# Side-chain swaps in an antibody against a bacterial antibiotic biosynthesis monooxygenase

This site on a bacterial antibiotic biosynthesis monooxygenase mixes oily side chains with charged and polar ones, spread over helices and strands. An antibody Fv must cover the oily patches while giving new partners to any polar groups it takes out of water. All structures and binding effects described here are computed, and none has been measured at the bench.

Target: MYGLIGKMRATRGQRDAMMDVLLASTGAMPGCLSYIIATDPADADAIWVTEVWTDQASHKASLQLPEVQAAIAKARPIIAGFEFQVETHPVGGFGLPAPEKGS

Starting Fv: VH: EVQLVESGGGLVQPGRSLRLSCTASGFTIKNAWMSWVRQAPGKGLEWVAEIINNFLITHTEYAESVKGRFTISRDDSKSIVYLQMNSLRTEDTALYYCTRAPFYDPNKDSDDEEYKQVWGKGTTVTVSS VL: DIQMTQSPSSVSASVGDRVTITCRASQSIDIFLNWYQQKPGKAPKLLIYAADDLESGVPSRFSGSGSGTDFTLTISSLQPEDFASYFCQQYNDPPFTFGGGTKVEME

Here is the predicted structure of the unmutated complex.
């Protein structure tokens, strides 16, 4: 499994609008196991995105989906930056398939 | 400390190709919206293209006037943004600027160059028969 | 493409004058408008983003206003260093088009 944890920042007063755009694009994406968008309780302009994919290739392919590209274009004026991004190798957990490569 | 330096401009005939380079120093381009903006002699500004590529987002956009002819790309390991210009026309004659969009500054009164919009000095492209 | 109509194309003014520059979009761009200053032989400098937010280090004599289609840049008391060209740019939808520019010249 391939994981991502990131922190994005919306421009002044636009966090809810950015979450609306991102949530509209979280439909069925091949290989996506979990896609969570959360507000930062200490920062009114920040959101966290936590993703789990079957593999990195599925994640890379998702970035080119027409719906994802349209969401990026619509969100472009309200994206203020990217503050944190890490790759992870999820091993399992509640709500995810059984761990290891046999999942 | 934060700088953008463009290169690769020159005099070329219509129909030929050029590749512009924009070398970034003092920051990592991975999380930045990087753009090309051009200015014809004695004219206003024209946005040309932009790119971002990080773990969360991959996106490019082009002005209609260059779509299909120009390709923006980047090499994050070298901190270089490229503009491949094919099928050049006389109306592509301009000073080409490389730019970096501003980042969110947690201290909004900071003059830290890391957070500000950055422009290079530009590289001149002249397309003439 | 969103067209940005900027006016006037030039203005002659004296130090201390109030200068007003307008920008009109062919369709709504919400608040997603930048204002730039450009001096001869120099790259543009961002003054205002989001229609009315001053960039760090920009003097308070510069102000922006507007939303939707009609936007204004105001210099409340022109200084010698403010003689330059000014451009608006929308960033609501790509392509991120600029206005035609306004040259502020010494009378």
């Amino acid at each position: 499994m391939y994981g991502l944890i990131g922190k994005m920042r919306a421009t002044r007063g636009q966090r809810d609008a950015m979450m609306d755009v991102l949530l509209a694009s979280t439909g069925a994406m091949p290989g996506c196991l979990s896609y969570i968008i959360a507000t930062d309780p200490a920062d009114a302009d920040a959101i966290w995105v936590t993703e789990v994919w079957t593999d990195q290739a599925s994640h890379k392919a998702s970035l080119q989906l027409p719906e994802v590209q349209a969401a990026i274009a619509k969100a472009r004026p309200i994206i203020a930056g990217f503050e944190f991004q890490v790759e992870t190798h999820p091993v399992g957990g509640f709500g995810l398939p059984a761990p290891e490569k046999g999942s | 400390e934060v700088q953008l330096v463009e290169s690769g401009g020159g005099l070329v005939q219509p129909g030929r190709s050029l590749r512009l380079s924009c070398t970034a120093s003092g920051f990592t381009i991975k999380n930045a919206w990087m753009s090309w903006v051009r200015q014809a002699p004695g004219k206003g500004l024209e946005w040309v293209a932009e790119i971002i590529n990080n773990f969360l987002i991959t996106h490019t956009e082009y002005a209609e006037s260059v779509k299909g002819r120009f390709t923006i790309s980047r090499d994050d390991s070298k901190s270089i943004v490229y503009l491949q210009m094919n099928s050049l026309r006389t109306e592509d004659t301009a000073l080409y600027y490389c730019t970096r969009a501003p980042f969110y500054d947690p201290n909004k009164d900071s003059d830290d160059e890391e957070y500000k919009q950055v422009w290079g000095k530009g590289t001149t492209v002249t397309v003439s028969s | 493409d969103i067209q940005m109509t900027q006016s006037p194309s030039s203005v002659s003014a004296s130090v201390g004058d109030r200068v007003t520059i307008t920008c009109r979009a062919s369709q709504s761009i919400d608040i997603f408008l930048n204002w730039y200053q450009q001096k001869p032989g120099k790259a543009p400098k961002l003054l205002i983003y989001a229609a009315d937010d001053l960039e760090s280090g920009v003097p308070s004599r510069f102000s922006g206003s507007g939303s939707g289609t009609d936007f204004t840049l105001t210099i409340s008391s022109l200084q010698p260093e403010d003689f330059a060209s000014y451009f608006c740019q929308q960033y609501n939808d790509p392509p991120f088009t600029f206005g035609g520019g306004t040259k502020v010249e010494m009378e």

The prefixes H: and L: mark the antibody's heavy and light chains, and unprefixed residues belong to the target. Numbering runs sequentially along each chain. Each variant is compared with the template, the best design so far.

## H:W33E/H:I52Y

Swapping H:Trp33 in CDR-H1 for glutamate and H:Ile52 in CDR-H2 for tyrosine sends computed binding far down. In the template, the tryptophan lies against Ile72 and Arg76, and the isoleucine against Phe82. The variant cannot be placed reliably. Lost nonpolar surface or crowding could be responsible, but the two swaps are not separated here.

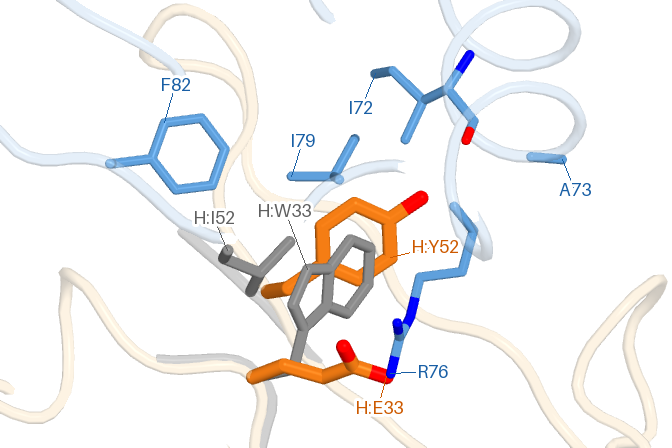
H:W33E/H:I52Y overlaid on the template's pose near Ile72, Arg76 and Phe82, with old side chains gray, new ones orange and target residues blue. These views use one predicted model apiece and draw its polar contacts as dashes; only those that persist from model to model count as bonds in the text.

## H:K30H

Histidine in place of H:Lys30 in CDR-H1 is predicted to be neutral. Both side chains only graze Gln85, so there is little interaction to lose.

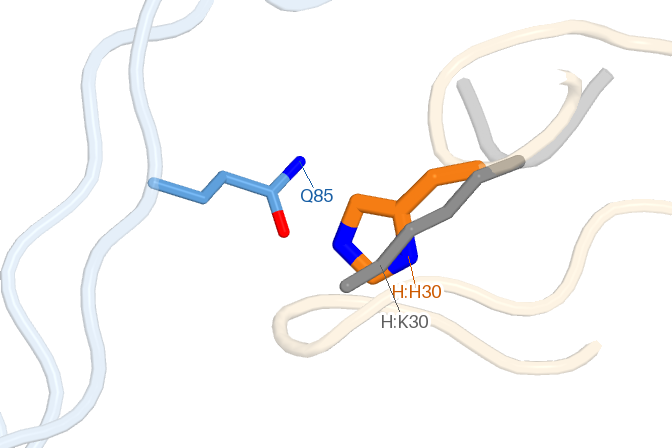
H:K30H beside Gln85.

## H:F55P

With proline replacing H:Phe55 in CDR-H2, computed binding goes up, and this variant becomes the template. Proline keeps the packing against Leu4 and Gln85 and the backbone hydrogen bond to the target's His59. It gives up contact with Glu87 and a hydrogen bond to Gln85, while H:Asn54 and H:Tyr104 also lose interactions. The contacts do not explain the gain; proline's ring may hold the loop in a suitable shape.

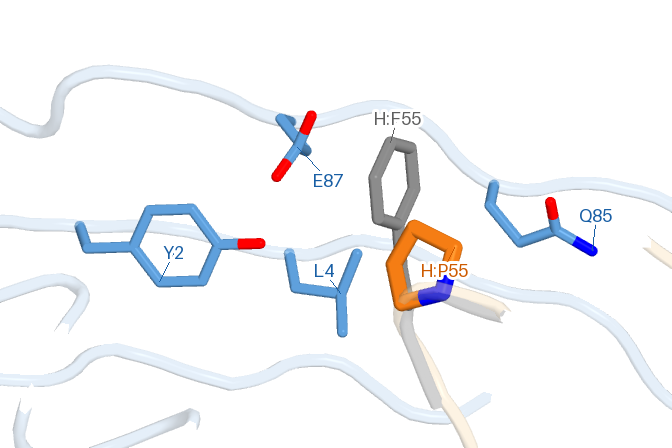
H:F55P near Leu4, Gln85 and Glu87.

## H:I52R

Arginine at H:Ile52 is expected to make a far weaker binder. The isoleucine rests on Phe82, whereas the variant has no dependable pose. A long, charged side chain probably suits this nonpolar contact poorly.

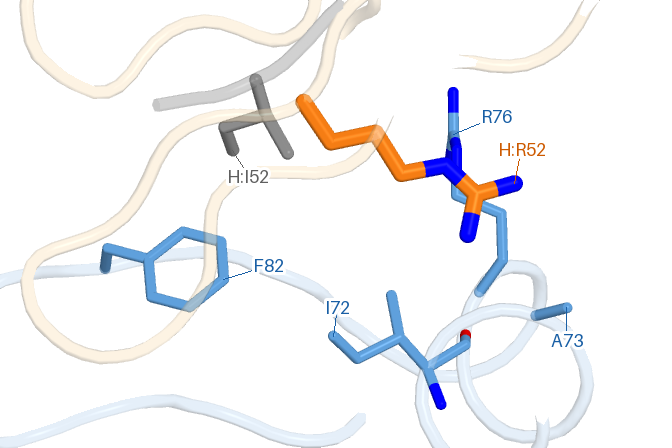
H:I52R overlaid on the template's pose near Ile72, Arg76 and Phe82.

## H:D105P

Changing H:Asp105 in CDR-H3 to proline leaves computed binding about level. A negative charge near Asp45 disappears, and neighboring H:Pro106 settles against Arg9 and Asp45. However, H:Lys108 now approaches Arg12, perhaps trading one repulsion for another.

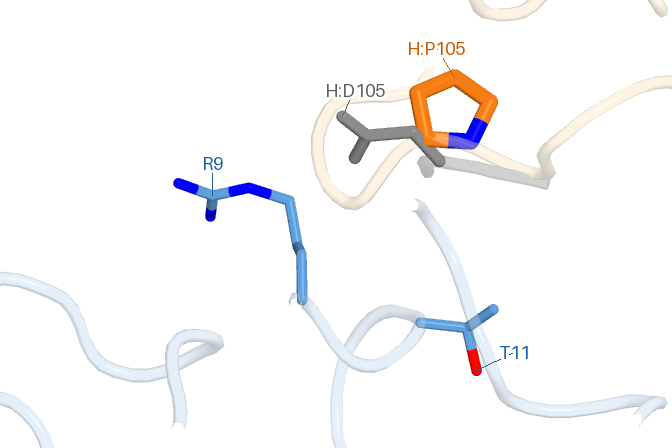
H:D105P near Arg9 and Thr11.

## H:T58V/H:F103Q

Valine for H:Thr58 in CDR-H2 and glutamine for H:Phe103 in CDR-H3 are together predicted to be beneficial, and both join the template. Valine keeps threonine's packing against Leu63 and its backbone hydrogen bond to Gln69. Glutamine only brushes Ala80, where phenylalanine covered Ala80 and Gly81. H:Tyr104 now rests on Ala80, H:Asn54 regains Gln85, and H:Asp105 no longer sits near Asp45. Either an oilier partner for Leu63 or an adjusted CDR-H3 could account for the gain.

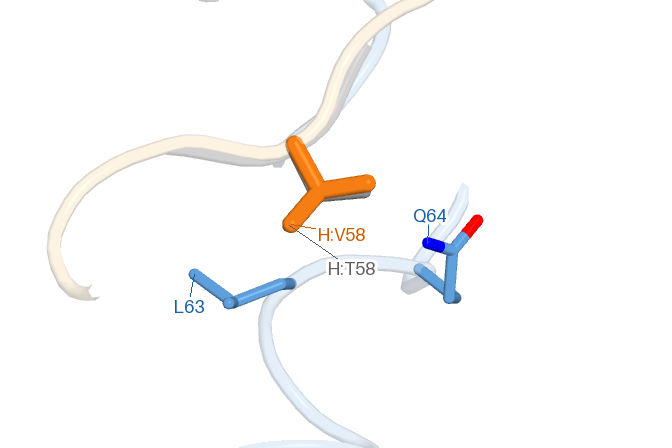
H:T58V beside Leu63 and Gln64.

## L:F32Y/L:N92G

Tyrosine for L:Phe32 in CDR-L1, with glycine for L:Asn92 in CDR-L3, is predicted to be neutral. Either aromatic ring covers Pro77 and Ile78, and the asparagine only skims Ala73 and Pro77. H:Trp33 loses contact with Ile72 at no evident cost.

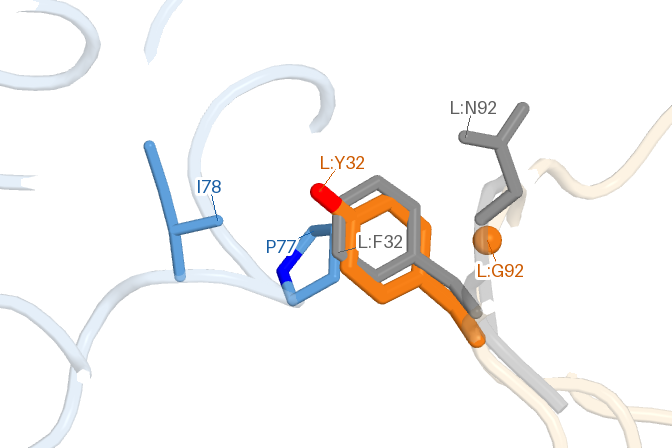
L:F32Y/L:N92G near Pro77 and Ile78.

## L:P94Y

The variant with tyrosine at L:Pro94 in CDR-L3 is expected to be a stronger binder, and it becomes the template. Proline packs against Ala73 alone, while tyrosine also reaches Arg76. Aromatic rings pair well with arginine's flat, charged end, which may explain the gain. Elsewhere, H:His59 regains packing against Gln69, while H:Trp33, H:Asn54 and H:Leu56 lose touch with Ile72, Gln85 and Phe82, respectively.

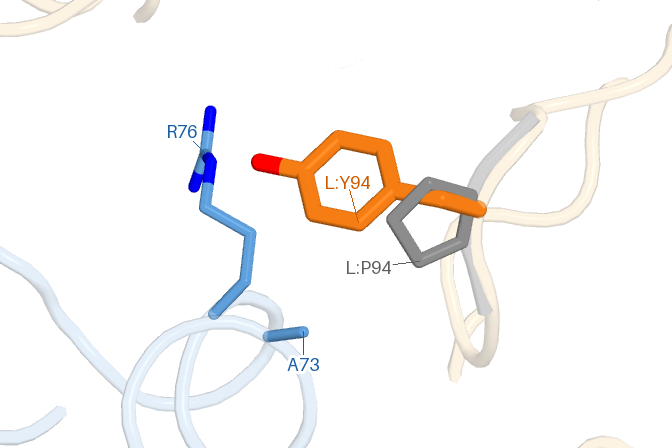
L:P94Y beside Ala73 and Arg76.

## H:Y104P/L:F32Y

Pairing proline at H:Tyr104 in CDR-H3 with tyrosine at L:Phe32 hardly moves computed binding. Proline loses the hydrogen bond to Arg9 and the contact with Ala80, but lies against Arg9, Gly81 and Glu83, which may compensate. The light-chain ring keeps its partners.

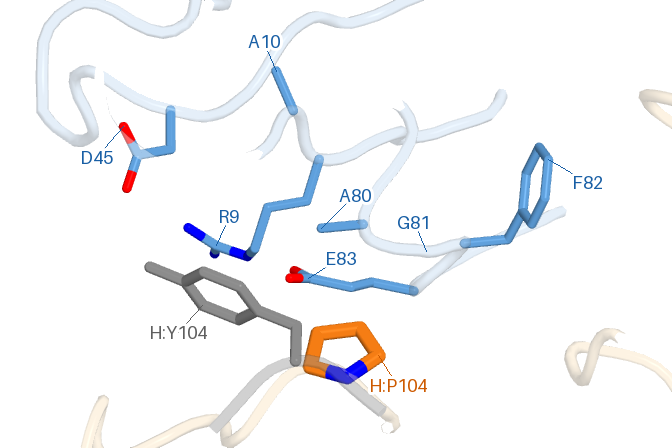
H:Y104P near Arg9, Ala80, Gly81 and Glu83.

## H:W33F

Phenylalanine in place of H:Trp33 is predicted to be neutral. The smaller ring still meets Arg76 and also reaches Ile79 and Phe82. It appears to be an adequate aromatic substitute, though a longer list of contacts need not mean stronger predicted binding.

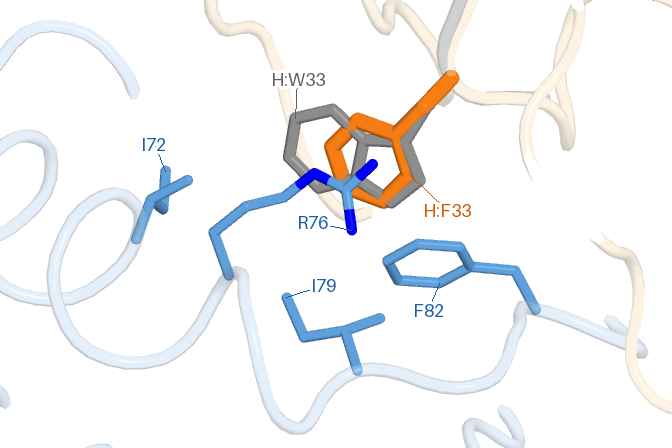
H:W33F among Ile72, Arg76, Ile79 and Phe82.

## H:Y104P/H:K108P

With prolines at both H:Tyr104 and H:Lys108 in CDR-H3, computed binding holds steady. H:Pro104 packs against Arg9, Ala80 and Gly81 without tyrosine's hydrogen bond. H:Pro108 removes the positive charge near Arg12 and makes no lasting contact. These effects may be small, or they may cancel.

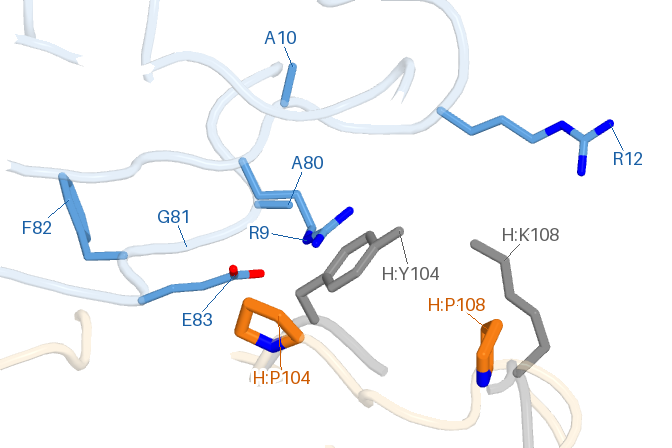
H:Y104P/H:K108P near Arg9, Arg12 and Ala80.

## H:E50D/H:H59I

Aspartate for H:Glu50 and isoleucine for H:His59, both in CDR-H2, are predicted to be strongly deleterious. The shorter acid retains the salt bridge to Arg76. Isoleucine still touches Ile72 but loses histidine's hydrogen bond and packing with Gln69. The backbone bond from H:Val58 to Gln69 also goes, as does H:Pro55's contact with Gln85. Leaving Gln69 without these partners is a plausible cause, though neither swap is tested alone.

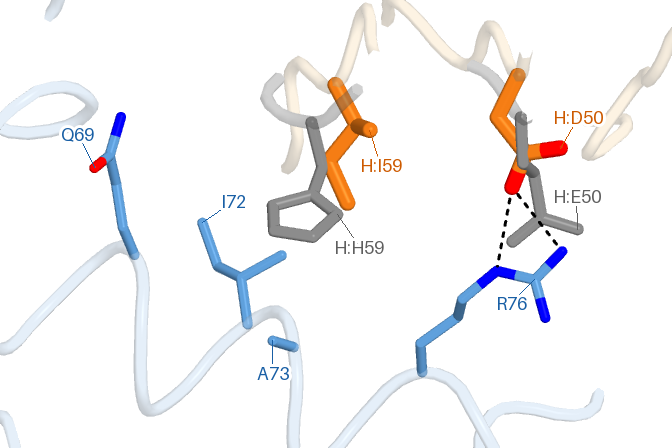
H:E50D/H:H59I near Gln69, Ile72 and Arg76.

## L:F32Y

On its own, tyrosine at L:Phe32 leaves computed binding essentially unchanged. The ring sits on Pro77 and Ile78 as before, and the added hydroxyl seems to contribute little, in line with both paired variants.

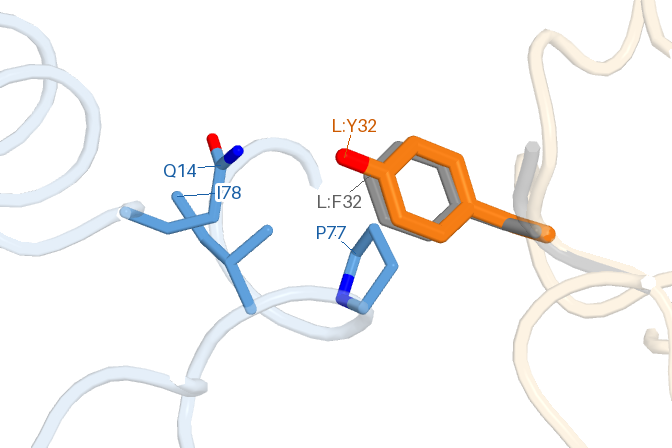
L:F32Y near Gln14, Pro77 and Ile78.

## H:V58Y

Tyrosine at H:Val58 is expected to give a binder of similar strength. It preserves the Leu63 packing and the backbone bond to Gln69 while extending to Gln64. There appears to be room for a large ring, but little reward for it.

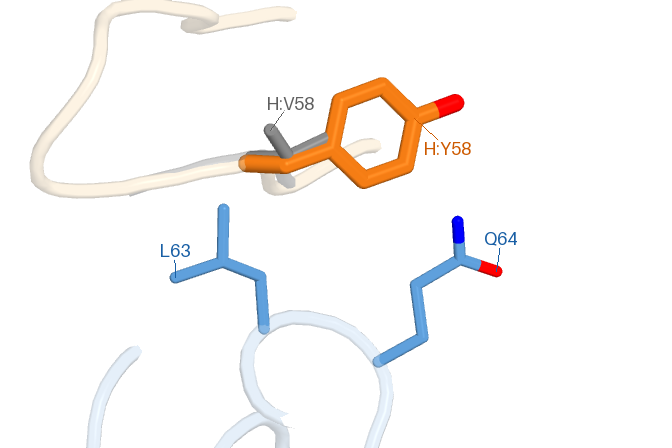
H:V58Y beside Leu63 and Gln64.

## H:V58Q

Glutamine at H:Val58 is predicted to be neutral. It keeps valine's contacts and adds a hydrogen bond to Gln64, which may merely replace bonds to water. That a polar residue does as well as valine argues against oiliness as a requirement here.

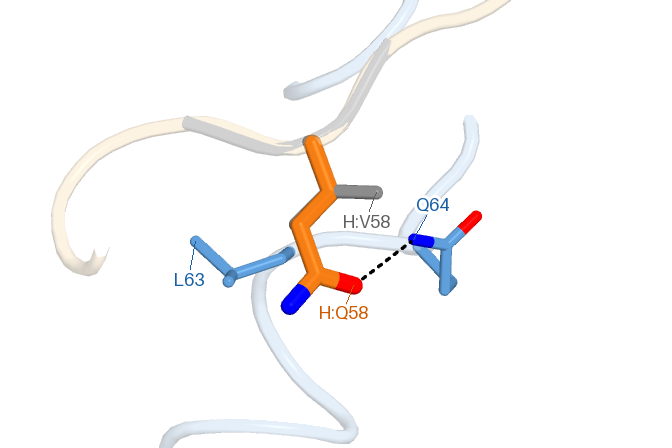
H:V58Q beside Leu63 and Gln64.

## H:K30T

Swapping H:Lys30 for threonine has no clear effect on computed binding. The faint contact with Gln85 vanishes. H:Tyr104 gains a backbone hydrogen bond with Ala80, and H:Lys108 a salt bridge with Asp45, but the contacts do not reveal why these bring no benefit.

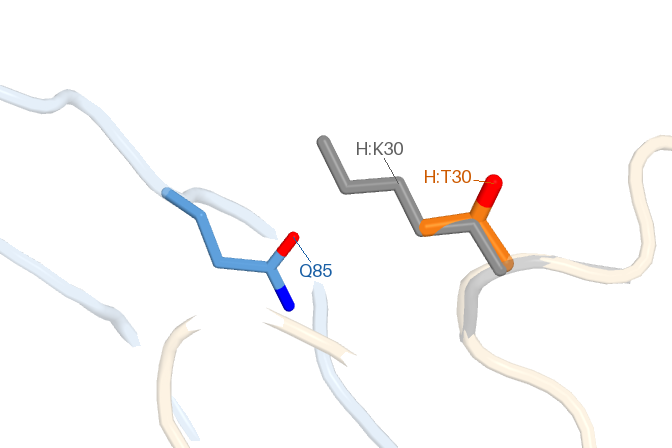
H:K30T near Gln85.

## H:E50Y/H:P55L

With tyrosine at H:Glu50 and leucine at H:Pro55, computed binding goes down sharply. The salt bridge to Arg76 gives way to a glancing touch, the pose shifts, and H:His59 lets go of Gln69. Leucine makes the same contacts as the original H:Phe55. The broken charge pair is a likely contributor, although removing the proline may also cost something.

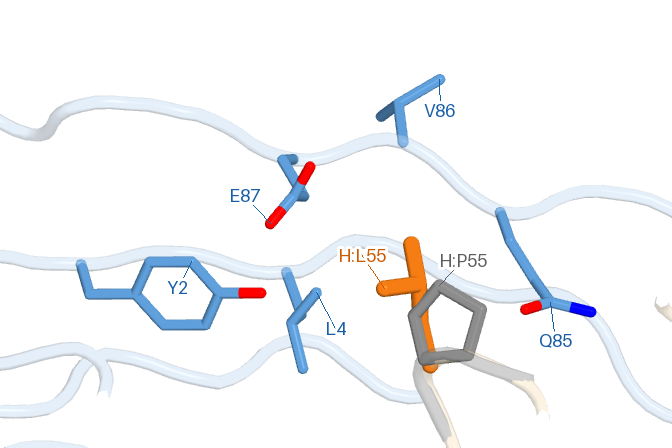
H:P55L near Leu4, Gln85 and Glu87.

## The design carrying H:F55P/H:T58V/H:F103Q/L:P94Y

The last template is the best design overall. Its interface is modelled with confidence, and it is expected to be a far stronger binder than the starting Fv.

Final Fv: VH: EVQLVESGGGLVQPGRSLRLSCTASGFTIKNAWMSWVRQAPGKGLEWVAEIINNPLIVHTEYAESVKGRFTISRDDSKSIVYLQMNSLRTEDTALYYCTRAPQYDPNKDSDDEEYKQVWGKGTTVTVSS VL: DIQMTQSPSSVSASVGDRVTITCRASQSIDIFLNWYQQKPGKAPKLLIYAADDLESGVPSRFSGSGSGTDFTLTISSLQPEDFASYFCQQYNDYPFTFGGGTKVEME

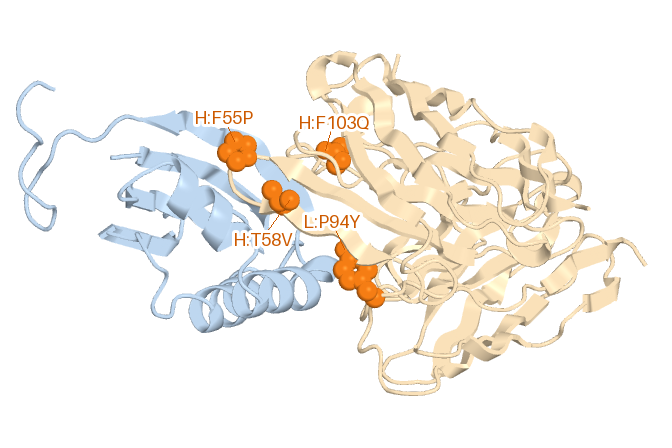
The whole final complex, with the target pale blue, the binder pale orange and side chains that differ from the start as orange spheres.

## What this target wants from a binder

The predictions favor surrounding Arg76 with an acid, H:Glu50, and aromatic rings from H:Trp33, L:Tyr94 and L:Phe96. They favor aliphatic side chains, H:Ile52 and H:Ile57, against Phe82, and hydrogen bonds to Gln69 from H:His59 and the backbone of H:Val58. Beside Leu4 and Gln85, H:Pro55 is preferred to phenylalanine. H:Val58 and H:Gln103 earn credit only as a pair.

Other positions allow more freedom. Phenylalanine can stand in for H:Trp33, and tyrosine for L:Phe32 over Pro77 and Ile78. H:Lys30, H:Val58, H:Tyr104, H:Asp105 and H:Lys108 accept the alternatives tried without predicted gain.

The clearest thing to avoid is arginine at H:Ile52. The paired swaps also caution, less specifically, against replacing H:Trp33 with an acid, enlarging H:Ile52, breaking the Arg76 salt bridge or stripping Gln69 of its hydrogen bonds.